Designing a minibinder against a putative pre-16S rRNA nuclease from Acidobacteriota

Target sequence: MARILAVDFGEKRIGLATSDASGTLATPRRTVVRKDDGDAAERLRRFCEEEEVELVIFGIPRSPEGAESPFAARIRSFAGKFAAAAGLPVVFHEETLTSDEAARRTGARRGASLDPVAAAVLLEDFLAHRAEAGKARG

Starting binder: MINIFKLPKDNKKDKKELVELIKEMIKNGYIKDAKIEDGSLYLKSDNEIVILPGDPKPKKKKEINFETLVKQAKTVFRIFKELAKQ

Backbone model:
């Protein structure tokens, strides 16, 4: 069964969560403290290799009017470095929050120990989105 | 947006297989469109963009490695199909 990794990207901390074997549950895993993008991307690559991850999800703040925020561009830049290092498919999954500041405020209020939990929420949202599409068809 | 049917012609089986995989993913509603840029394949759906990076160490700059893209596309197709059954 495929292992899916969700990445909650932050400037200083990156939260990680993985799917279970059934692809229905998300498990918080760890926090990666970002020294720089290259180091963080290599550490994520190693994690993916060790855990046999086949698909990686990055959350992108949704813009109701379609304009991409600077924080979303930062996430895409990091994901590009990661994709080049890992050679794995990457999904940019849009979230309903539209502001980098709102996402940052939510993380700050929860505290640093909650970074993997935020990644698990992202992964659960992705899994539910894909499963819901399947139920609607039949 | 790059029409996948306008890719440079060649006789490689992997290019043809990639096109058929993309068509199948569109038919199943997993994606709506696809384009290739700088050796990477971008798959678009309603709320998501999927990037298949291709070969991380291409033999030539900007060379499209269809074999690698096929493997990556097969993985994405299988995963989306499995998740749709949930």
């Amino acid at each position: 069964m495929a292992r899916i990794l969700a990445v909650d990207f932050g400037e200083k901390r990156i939260g990680l969560a993985t799917s279970d074997a059934s692809g229905t549950l998300a498990t918080p895993r760890r926090t990666v403290v970002r020294k720089d993008d290259g180091d963080a991307a290599e550490r994520l690559r190693r994690f993916c290799e060790e855990e046999e991850v086949e698909l990686v999800i990055f959350g992108i703040p949704r813009s109701p009017e379609g304009a991409e925020s600077p924080f979303a561009a930062r996430i895409r830049s990091f994901a590009g470095k990661f994709a080049a290092a890992a050679g794995l498919p990457v999904v940019f999954h849009e979230e309903t929050l539209t502001s980098d500041e709102a996402a940052r405020r939510t993380g700050a209020r929860r505290g640093a120990s909650l970074d993997p939990v935020a990644a698990a929420v992202l992964l659960e949202d992705f899994l539910a989105h894909r499963a819901e599409a399947g139920k609607a068809r039949g | 947006m790059i029409n996948i049917f306008k890719l440079p012609k060649d006789n490689k089986k992997d290019k043809k297989e990639l096109v058929e995989l993309i068509k199948e993913m569109i038919k199943n509603g997993y994606i709506k469109d696809a384009k290739i840029e700088d050796g990477s394949l971008y798959l678009k759906s309603d709320n998501e963009i999927v990037i298949l990076p291709g070969d991380p160490k291409p033999k030539k700059k900007k060379e499209i490695n269809f074999e690698t893209l096929v493997k990556q596309a097969k993985t994405v197709f299988r995963i989306f199909k499995e998740l749709a059954k949930q």

The structures here are models, so every effect on binding should be read as a prediction rather than a measurement.

1. The first mutant carried E48Q. Glu48, in the binder's third strand, lay against target Val91, His93 and Phe126, with a hydrogen bond to His93 and a salt bridge to Arg130. The change was predicted to stabilize the complex, and this became the baseline. Gln48 kept those neighbors, hydrogen-bonded to Arg130 and reached target His129, which also bonded to the backbone of binder Asp46. The added His129 contacts may explain the gain.

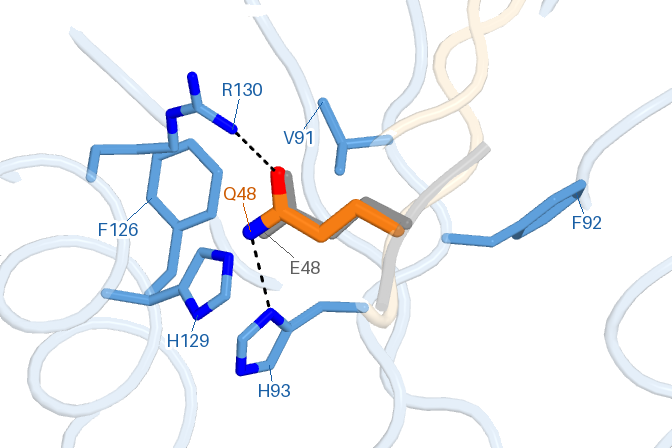
E48Q near target Val91, His93, Phe126, His129 and Arg130, with the old side chain gray, the new one orange and target residues blue. In every panel, a dashed line is a polar contact in that particular model; the text counts only contacts that most of the models share.

2. P56S/Q72D/R78H/I79L changed a loop and the binder's second helix. Pro56 had grazed target Ala84, Gln72 had hydrogen-bonded to the target's Gly87 backbone, Arg78 had paired with target Glu54, and Ile79 had touched target Ala2 and Leu55. Computed binding went down sharply. Leu79 found target Met1 and Ile4, but the Gly87 bond, the salt bridge and the Asp46 bond vanished. These polar losses probably added up.

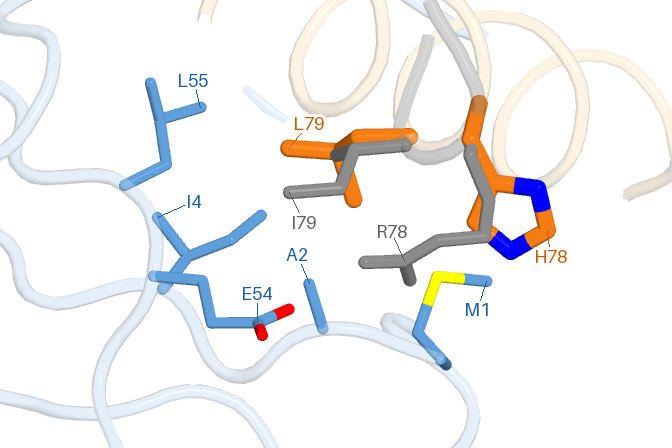
I79L and R78H beside target Met1, Ala2, Ile4, Glu54 and Leu55.

3. In N28D/Q48M/P56L/L83M, the main interface residues replaced were Gln48 and the second helix's Leu83, which nestled among target Gly23, Phe126, Leu127 and Arg130. This mutant was predicted to bind more weakly. Met83 lost Gly23, while Met48 touched only Val91 and Arg130. Methionine cannot reproduce an amide's hydrogen bonds, a plausible part of the cost.

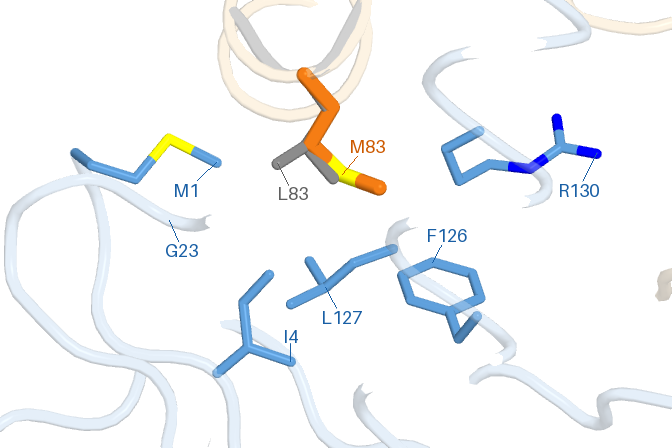
L83M among target Ile4, Gly23, Phe126, Leu127 and Arg130.

4. P56I/Q72F/R78K/Q86L again replaced Pro56, Gln72 and Arg78, along with the binder's terminal Gln86, which rested on target Thr24. The set was expected to hurt badly. Leu86 added target Gly23, but Phe72 met Gly87 without a hydrogen bond, and Lys78 made no lasting contact. Positive charge alone did not preserve the Glu54 salt bridge here, perhaps because lysine has less reach than arginine.

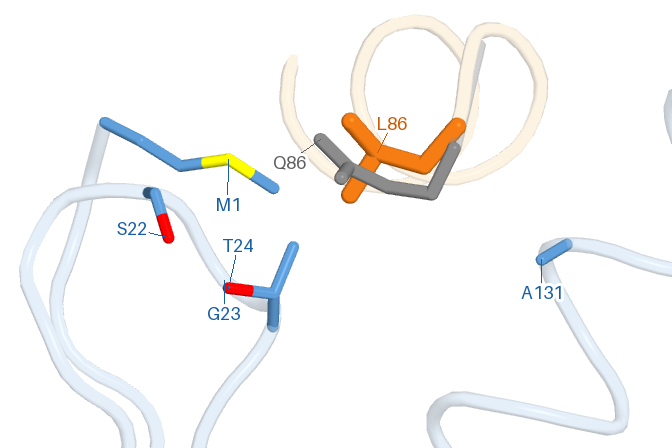
Q86L near target Ser22, Gly23 and Thr24.

5. Next came K27F/N28E/Q48V/F80Y. Besides Gln48, it replaced Lys27, which had no steady partner, Asn28, which brushed target Arg137, and Phe80, which leaned on target Arg130. The mutant was predicted to destabilize the complex. Glu28 formed a salt bridge with Arg137 and Tyr80 reached target Phe126, but Val48 retained only Val91, and binder Tyr30 and Asp46 lost their backbone bonds. Valine was probably too short and nonpolar for this site.

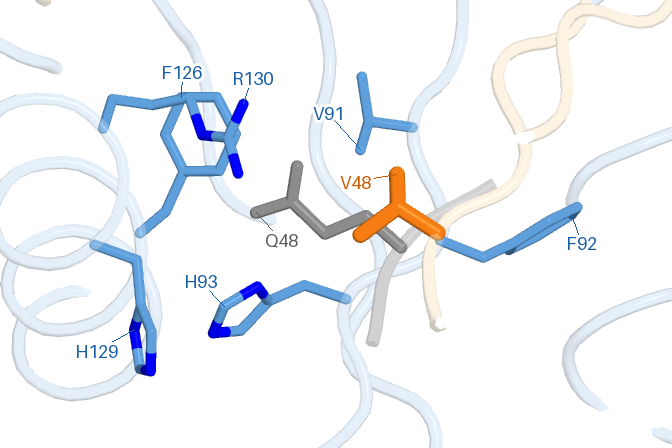
Q48V facing target Val91, His93, Phe126, His129 and Arg130.

6. L83F alone enlarged the binder side chain that sat among target Gly23, Phe126, Leu127 and Arg130. Computed binding went down. Phe83 gained target Ile4 but left Phe126 and Arg130, and the Asp46 bond disappeared. A rigid ring may fit this largely hydrophobic patch less comfortably than leucine does.

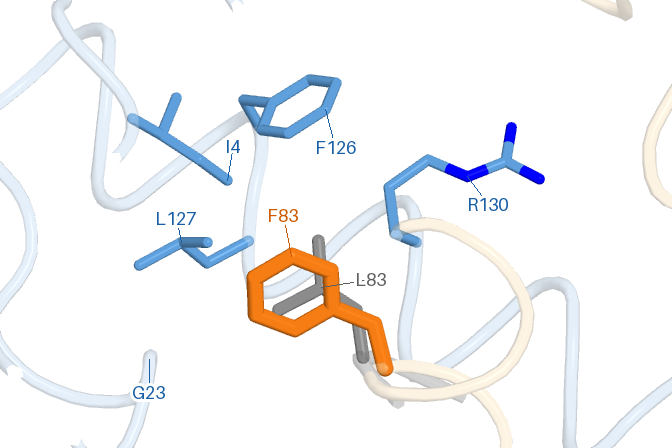
L83F with target Ile4, Gly23, Phe126, Leu127 and Arg130.

7. R78Y/I79T/L83F/Q86N combined that change with replacements of the binder residues touching target Glu54, Ala2, Leu55 and Thr24. Weaker binding was predicted. Phe83 kept Phe126 and Arg130 this time, but Tyr78 and Asn86 had no steady partners and Thr79 touched only Leu55. Backbone bonds from binder Tyr30, Asp46 and Asn47 also broke, suggesting a disturbance that spread beyond the helix.

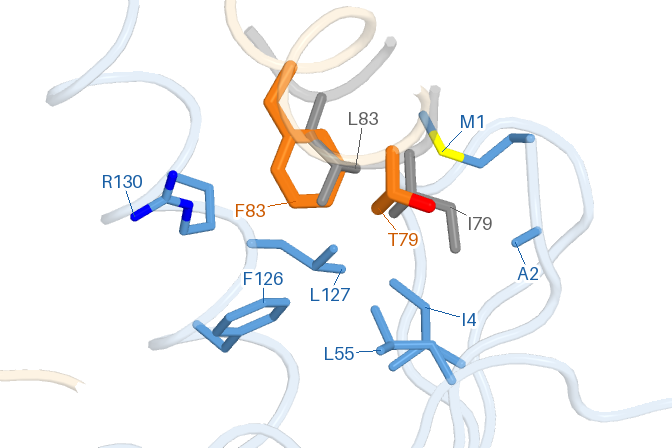
L83F and I79T near target Ala2, Ile4, Leu55, Phe126, Leu127 and Arg130.

8. I51E/L52F/P56R/V76A centered on the binder's third strand. Ile51 had bonded backbone to backbone with target Val90 and covered Phe92, while Leu52 and Val76 had both pressed against target Pro89. The mutant was predicted to destabilize the complex severely. The binder shifted, its Leu43 took over the pairing with Val90, and Glu51 ended up near the like-charged target Glu68. Placing a charge on a nonpolar surface while reshaping both Pro89 contacts probably undid the original alignment.

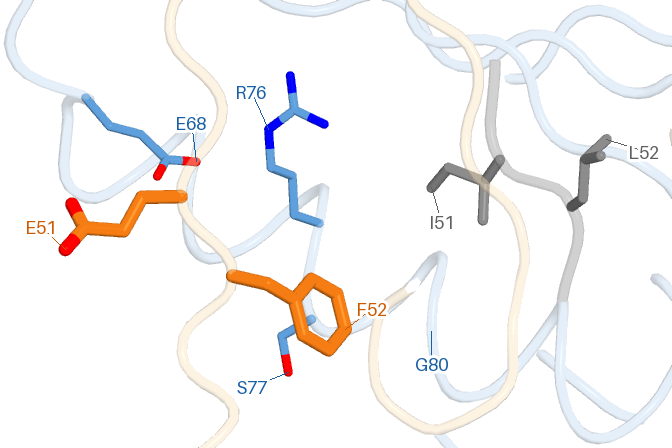
I51E and L52F near target Glu68, Arg76, Ser77 and Gly80, with the old binder overlaid on the new pose.

9. N28K/I51L/Q72L/E82R replaced binder residues that had contacted target Arg137, Val90 and Phe92, Gly87, and Met1, respectively. Computed binding went up, and all four changes entered the baseline. Leu51 and Arg82 kept their predecessors' contacts, Lys28 still only skimmed Arg137, and Leu72 gave up the Gly87 hydrogen bond for light contact with Gly87 and Pro89. That bond was evidently dispensable, but the contacts did not explain the gain.

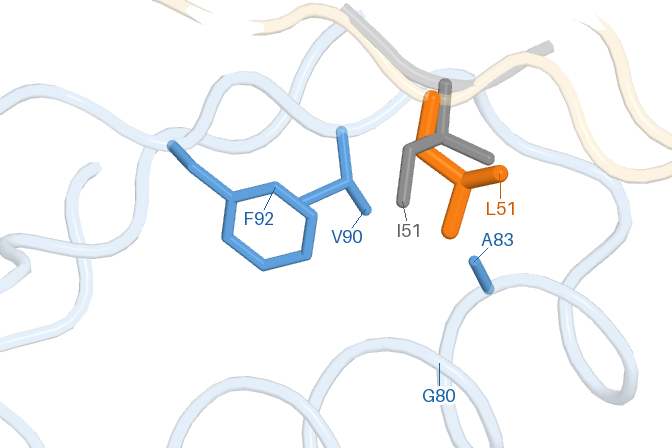
I51L beside target Gly80, Ala83, Val90 and Phe92.

10. D14E/N47G/Q48E/I64V returned glutamate to position 48 and removed the side chain of Asn47, which touched target Glu94; Asp14 and Ile64 had no steady target contact. Computed binding stayed about level, so the baseline stood. Gly47 preserved the backbone bond to Glu94, which needs no side chain. Glu48 restored the Arg130 salt bridge and now reached His129 too, possibly erasing glutamine's earlier advantage.

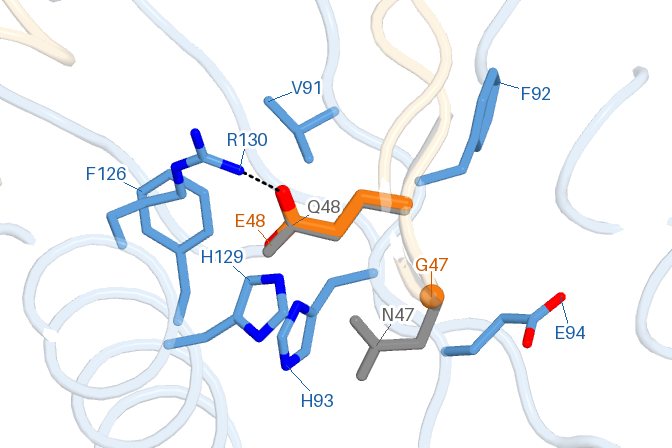
Q48E and N47G along target Val91, His93, Glu94, His129 and Arg130.

11. L51Y put a ring in place of the binder leucine that covered target Phe92. The change was expected neither to help nor to hurt, and was not kept. Tyr51 maintained the Val90 backbone bond and the Phe92 contact and extended to target Ala83. The site apparently had room for more bulk without rewarding it.

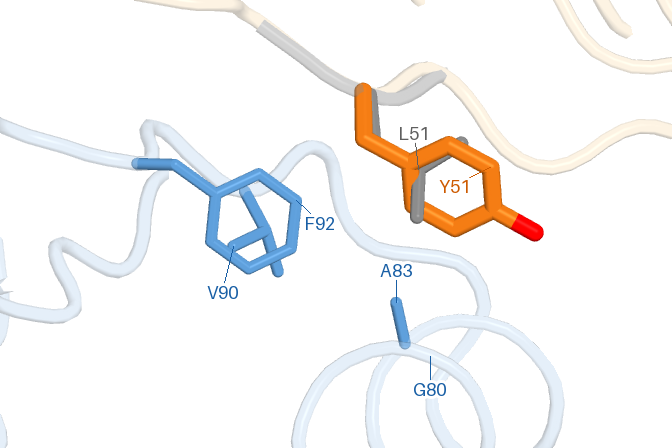
L51Y near target Gly80, Ala83, Val90 and Phe92.

12. In D46E/L52Y/R78M/A84V, the outgoing residues were Asp46, bonded to target His129, Leu52 on target Pro89, Arg78, paired with target Glu54, and Ala84, just within reach of target Gly134. The combination was expected to hurt. The binder moved, placing Tyr52 against target Gly80, Ala83 and Val90, and the bonds to His129, Glu54 and Glu94 were lost. As in mutant 8, a ring at 52 accompanied a shift, though neither mutant isolated the cause.

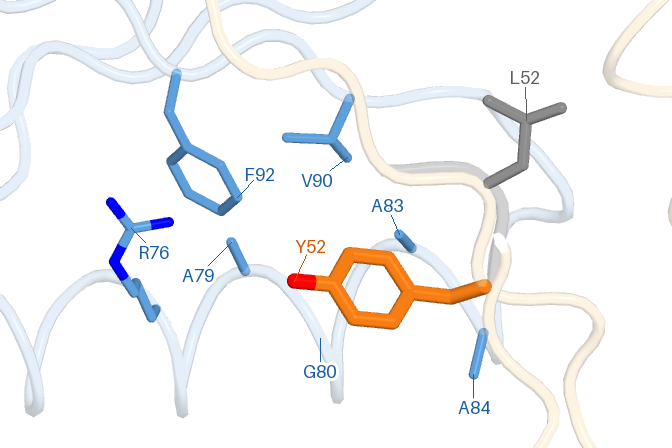
L52Y near target Gly80, Ala83, Val90 and Phe92, with the old binder overlaid on the new pose.

13. L51F offered another aromatic replacement for binder Leu51, the neighbor of target Val90 and Phe92. Predicted binding was essentially unchanged, and leucine stayed. Like tyrosine, Phe51 added target Ala83, while binder Pro53 traded target Gly87 for Ala84. The similar behavior of the two rings suggested that the hydroxyl mattered little.

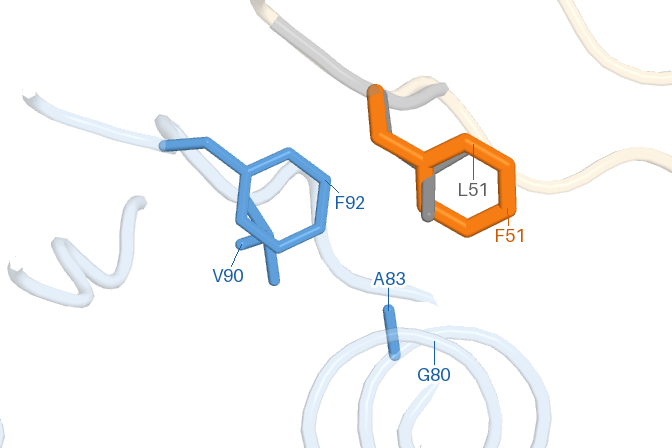
L51F near target Gly80, Ala83, Val90 and Phe92.

14. P8V changed a binder loop residue with no steady target contact. Computed binding hardly moved, and the baseline was retained. Val8 found no partner either, as might be expected away from the interface.

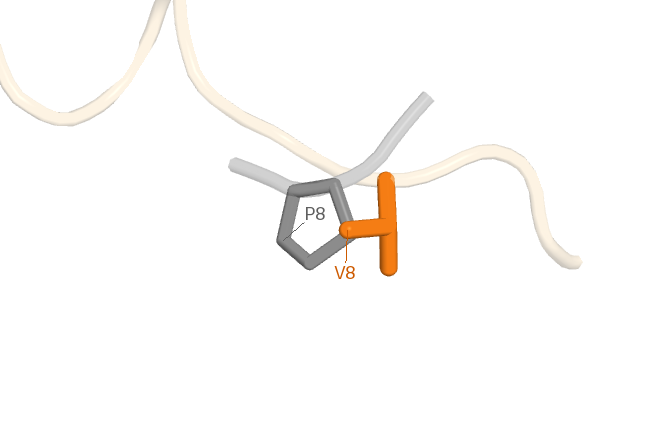
P8V, with no target residue close enough to be drawn.

15. Q48W/I49K/L51M/L52F rewrote much of the binder's third strand: Gln48 with its bonds to target His93 and Arg130, Ile49 and Leu51 over target Phe92, and Leu52 on target Pro89. The mutant was predicted to bind far more weakly. Met51 and Phe52 kept their contacts, but Trp48 touched only Arg130, and Lys49 put a positive charge close to target Arg76. Lost hydrogen bonds and charge repulsion were the likely culprits.

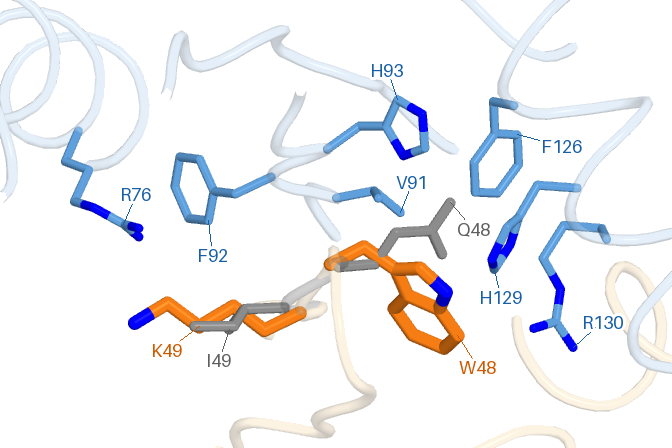
Q48W and I49K near target Arg76, Phe92, His93 and Arg130.

16. Y30M/L51K/P53A/L83M replaced Tyr30, whose backbone bonded to target Arg130, and Leu51 over target Phe92. It also replaced Pro53, lying against target Ala83, Gly87 and Leu88, and Leu83, which by now touched target Ile4. Computed binding fell. Met30 and Lys51 preserved the old contacts, but Ala53 kept only Ala83 and Met83 lost Ile4. Thinner nonpolar packing may have been responsible.

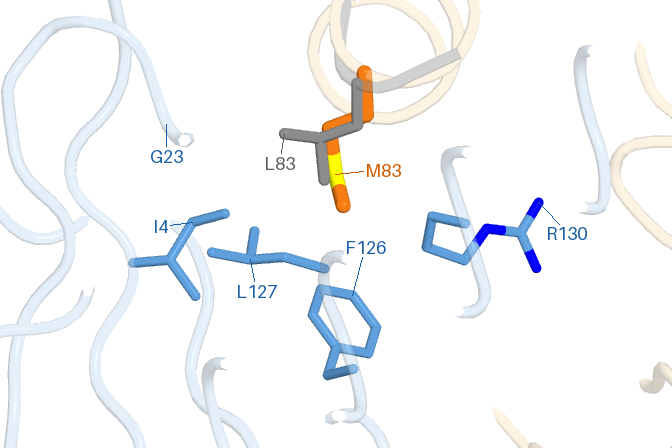
L83M among target Ile4, Gly23, Phe126, Leu127 and Arg130.

17. Of the binder residues changed in K44F/I49T/G54R/T68R, only Ile49 had a steady target contact, meeting Phe92 through both backbone and side chain. The mutant was predicted to bind more tightly and became the baseline. Thr49 kept only the backbone bond, Arg68 grazed target Ala84 and Gly87, and binder Leu72 settled against target Leu88. Phe44 and Arg54 had no steady partners. These small adjustments did not clearly account for the gain.

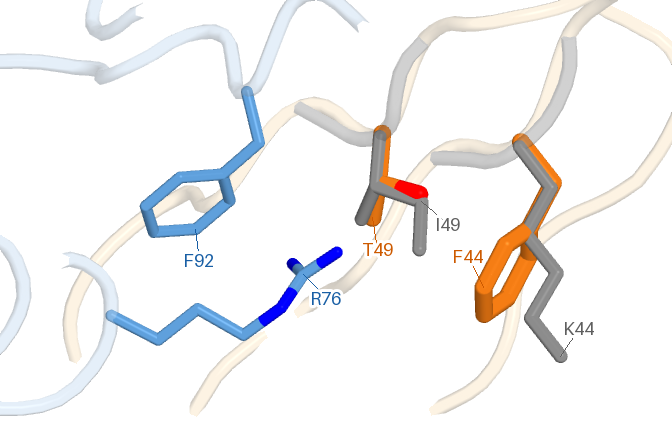
I49T and K44F, shown with target Arg76 and Phe92.

18. Q48E, this time alone, replaced the binder glutamine hydrogen-bonded to target His93 and Arg130. The change was predicted to leave the complex about as stable, so Gln48 remained. Glu48 kept all the same neighbors, including His129, and formed the Arg130 salt bridge. Glutamine's advantage in mutant 1 therefore seemed to depend on the surrounding sequence.

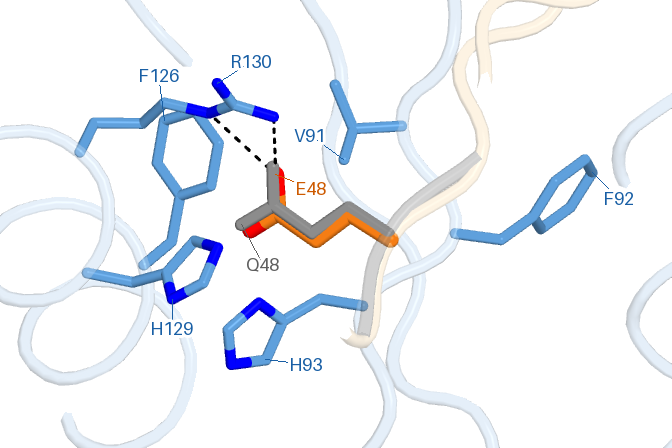
Q48E facing target Val91, His93, Phe126, His129 and Arg130.

The best design was mutant 17, carrying N28K/K44F/E48Q/I49T/I51L/G54R/T68R/Q72L/E82R relative to the start. Its interface was modeled with confidence, and it was predicted to bind much more tightly than the starting binder.

Final sequence: MINIFKLPKDNKKDKKELVELIKEMIKKGYIKDAKIEDGSLYLFSDNQTVLLPRDPKPKKKKEINFERLVKLAKTVFRIFKRLAKQ

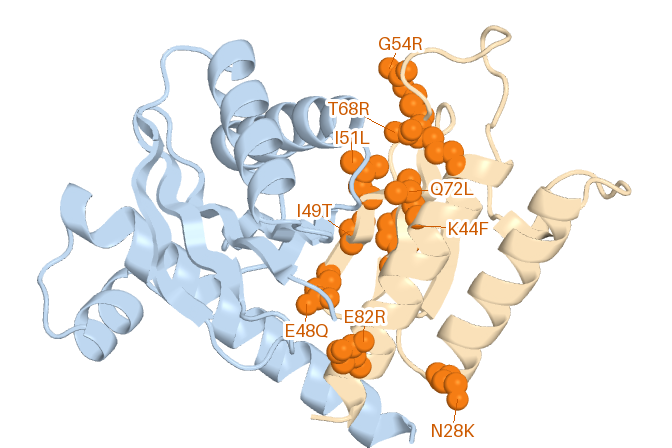
The final complex, with the target pale blue, the binder pale orange and side chains that differ from the start as orange spheres.

The predictions favored a binder that paired a strand with the target's own, through backbone bonds from binder positions 47, 49 and 51 to target Glu94, Phe92 and Val90. Position 48 did best with glutamine or glutamate, long and polar enough to engage target His93 and Arg130. Position 49 accepted isoleucine or threonine, and position 51 suited a hydrophobic side chain over target Phe92, with rings tolerated but no better than leucine. Binder Val50, Leu52 and Pro53 supplied nonpolar contact with target Val91, Pro89 and Leu88.

In the binder's second helix, the predictions favored arginine at 78 opposite target Glu54, and nonpolar Val76, Ile79, Phe80 and Leu83 against target Pro89, Leu55, Phe126 and Leu127. The clearest change to avoid was phenylalanine at 83, which was predicted to hurt on its own. The other warnings came from combined changes and were less certain: nonpolar residues at 48, lysine at 49 near target Arg76, charges at 51, rings at 52, methionine at 83 and any replacement of Arg78.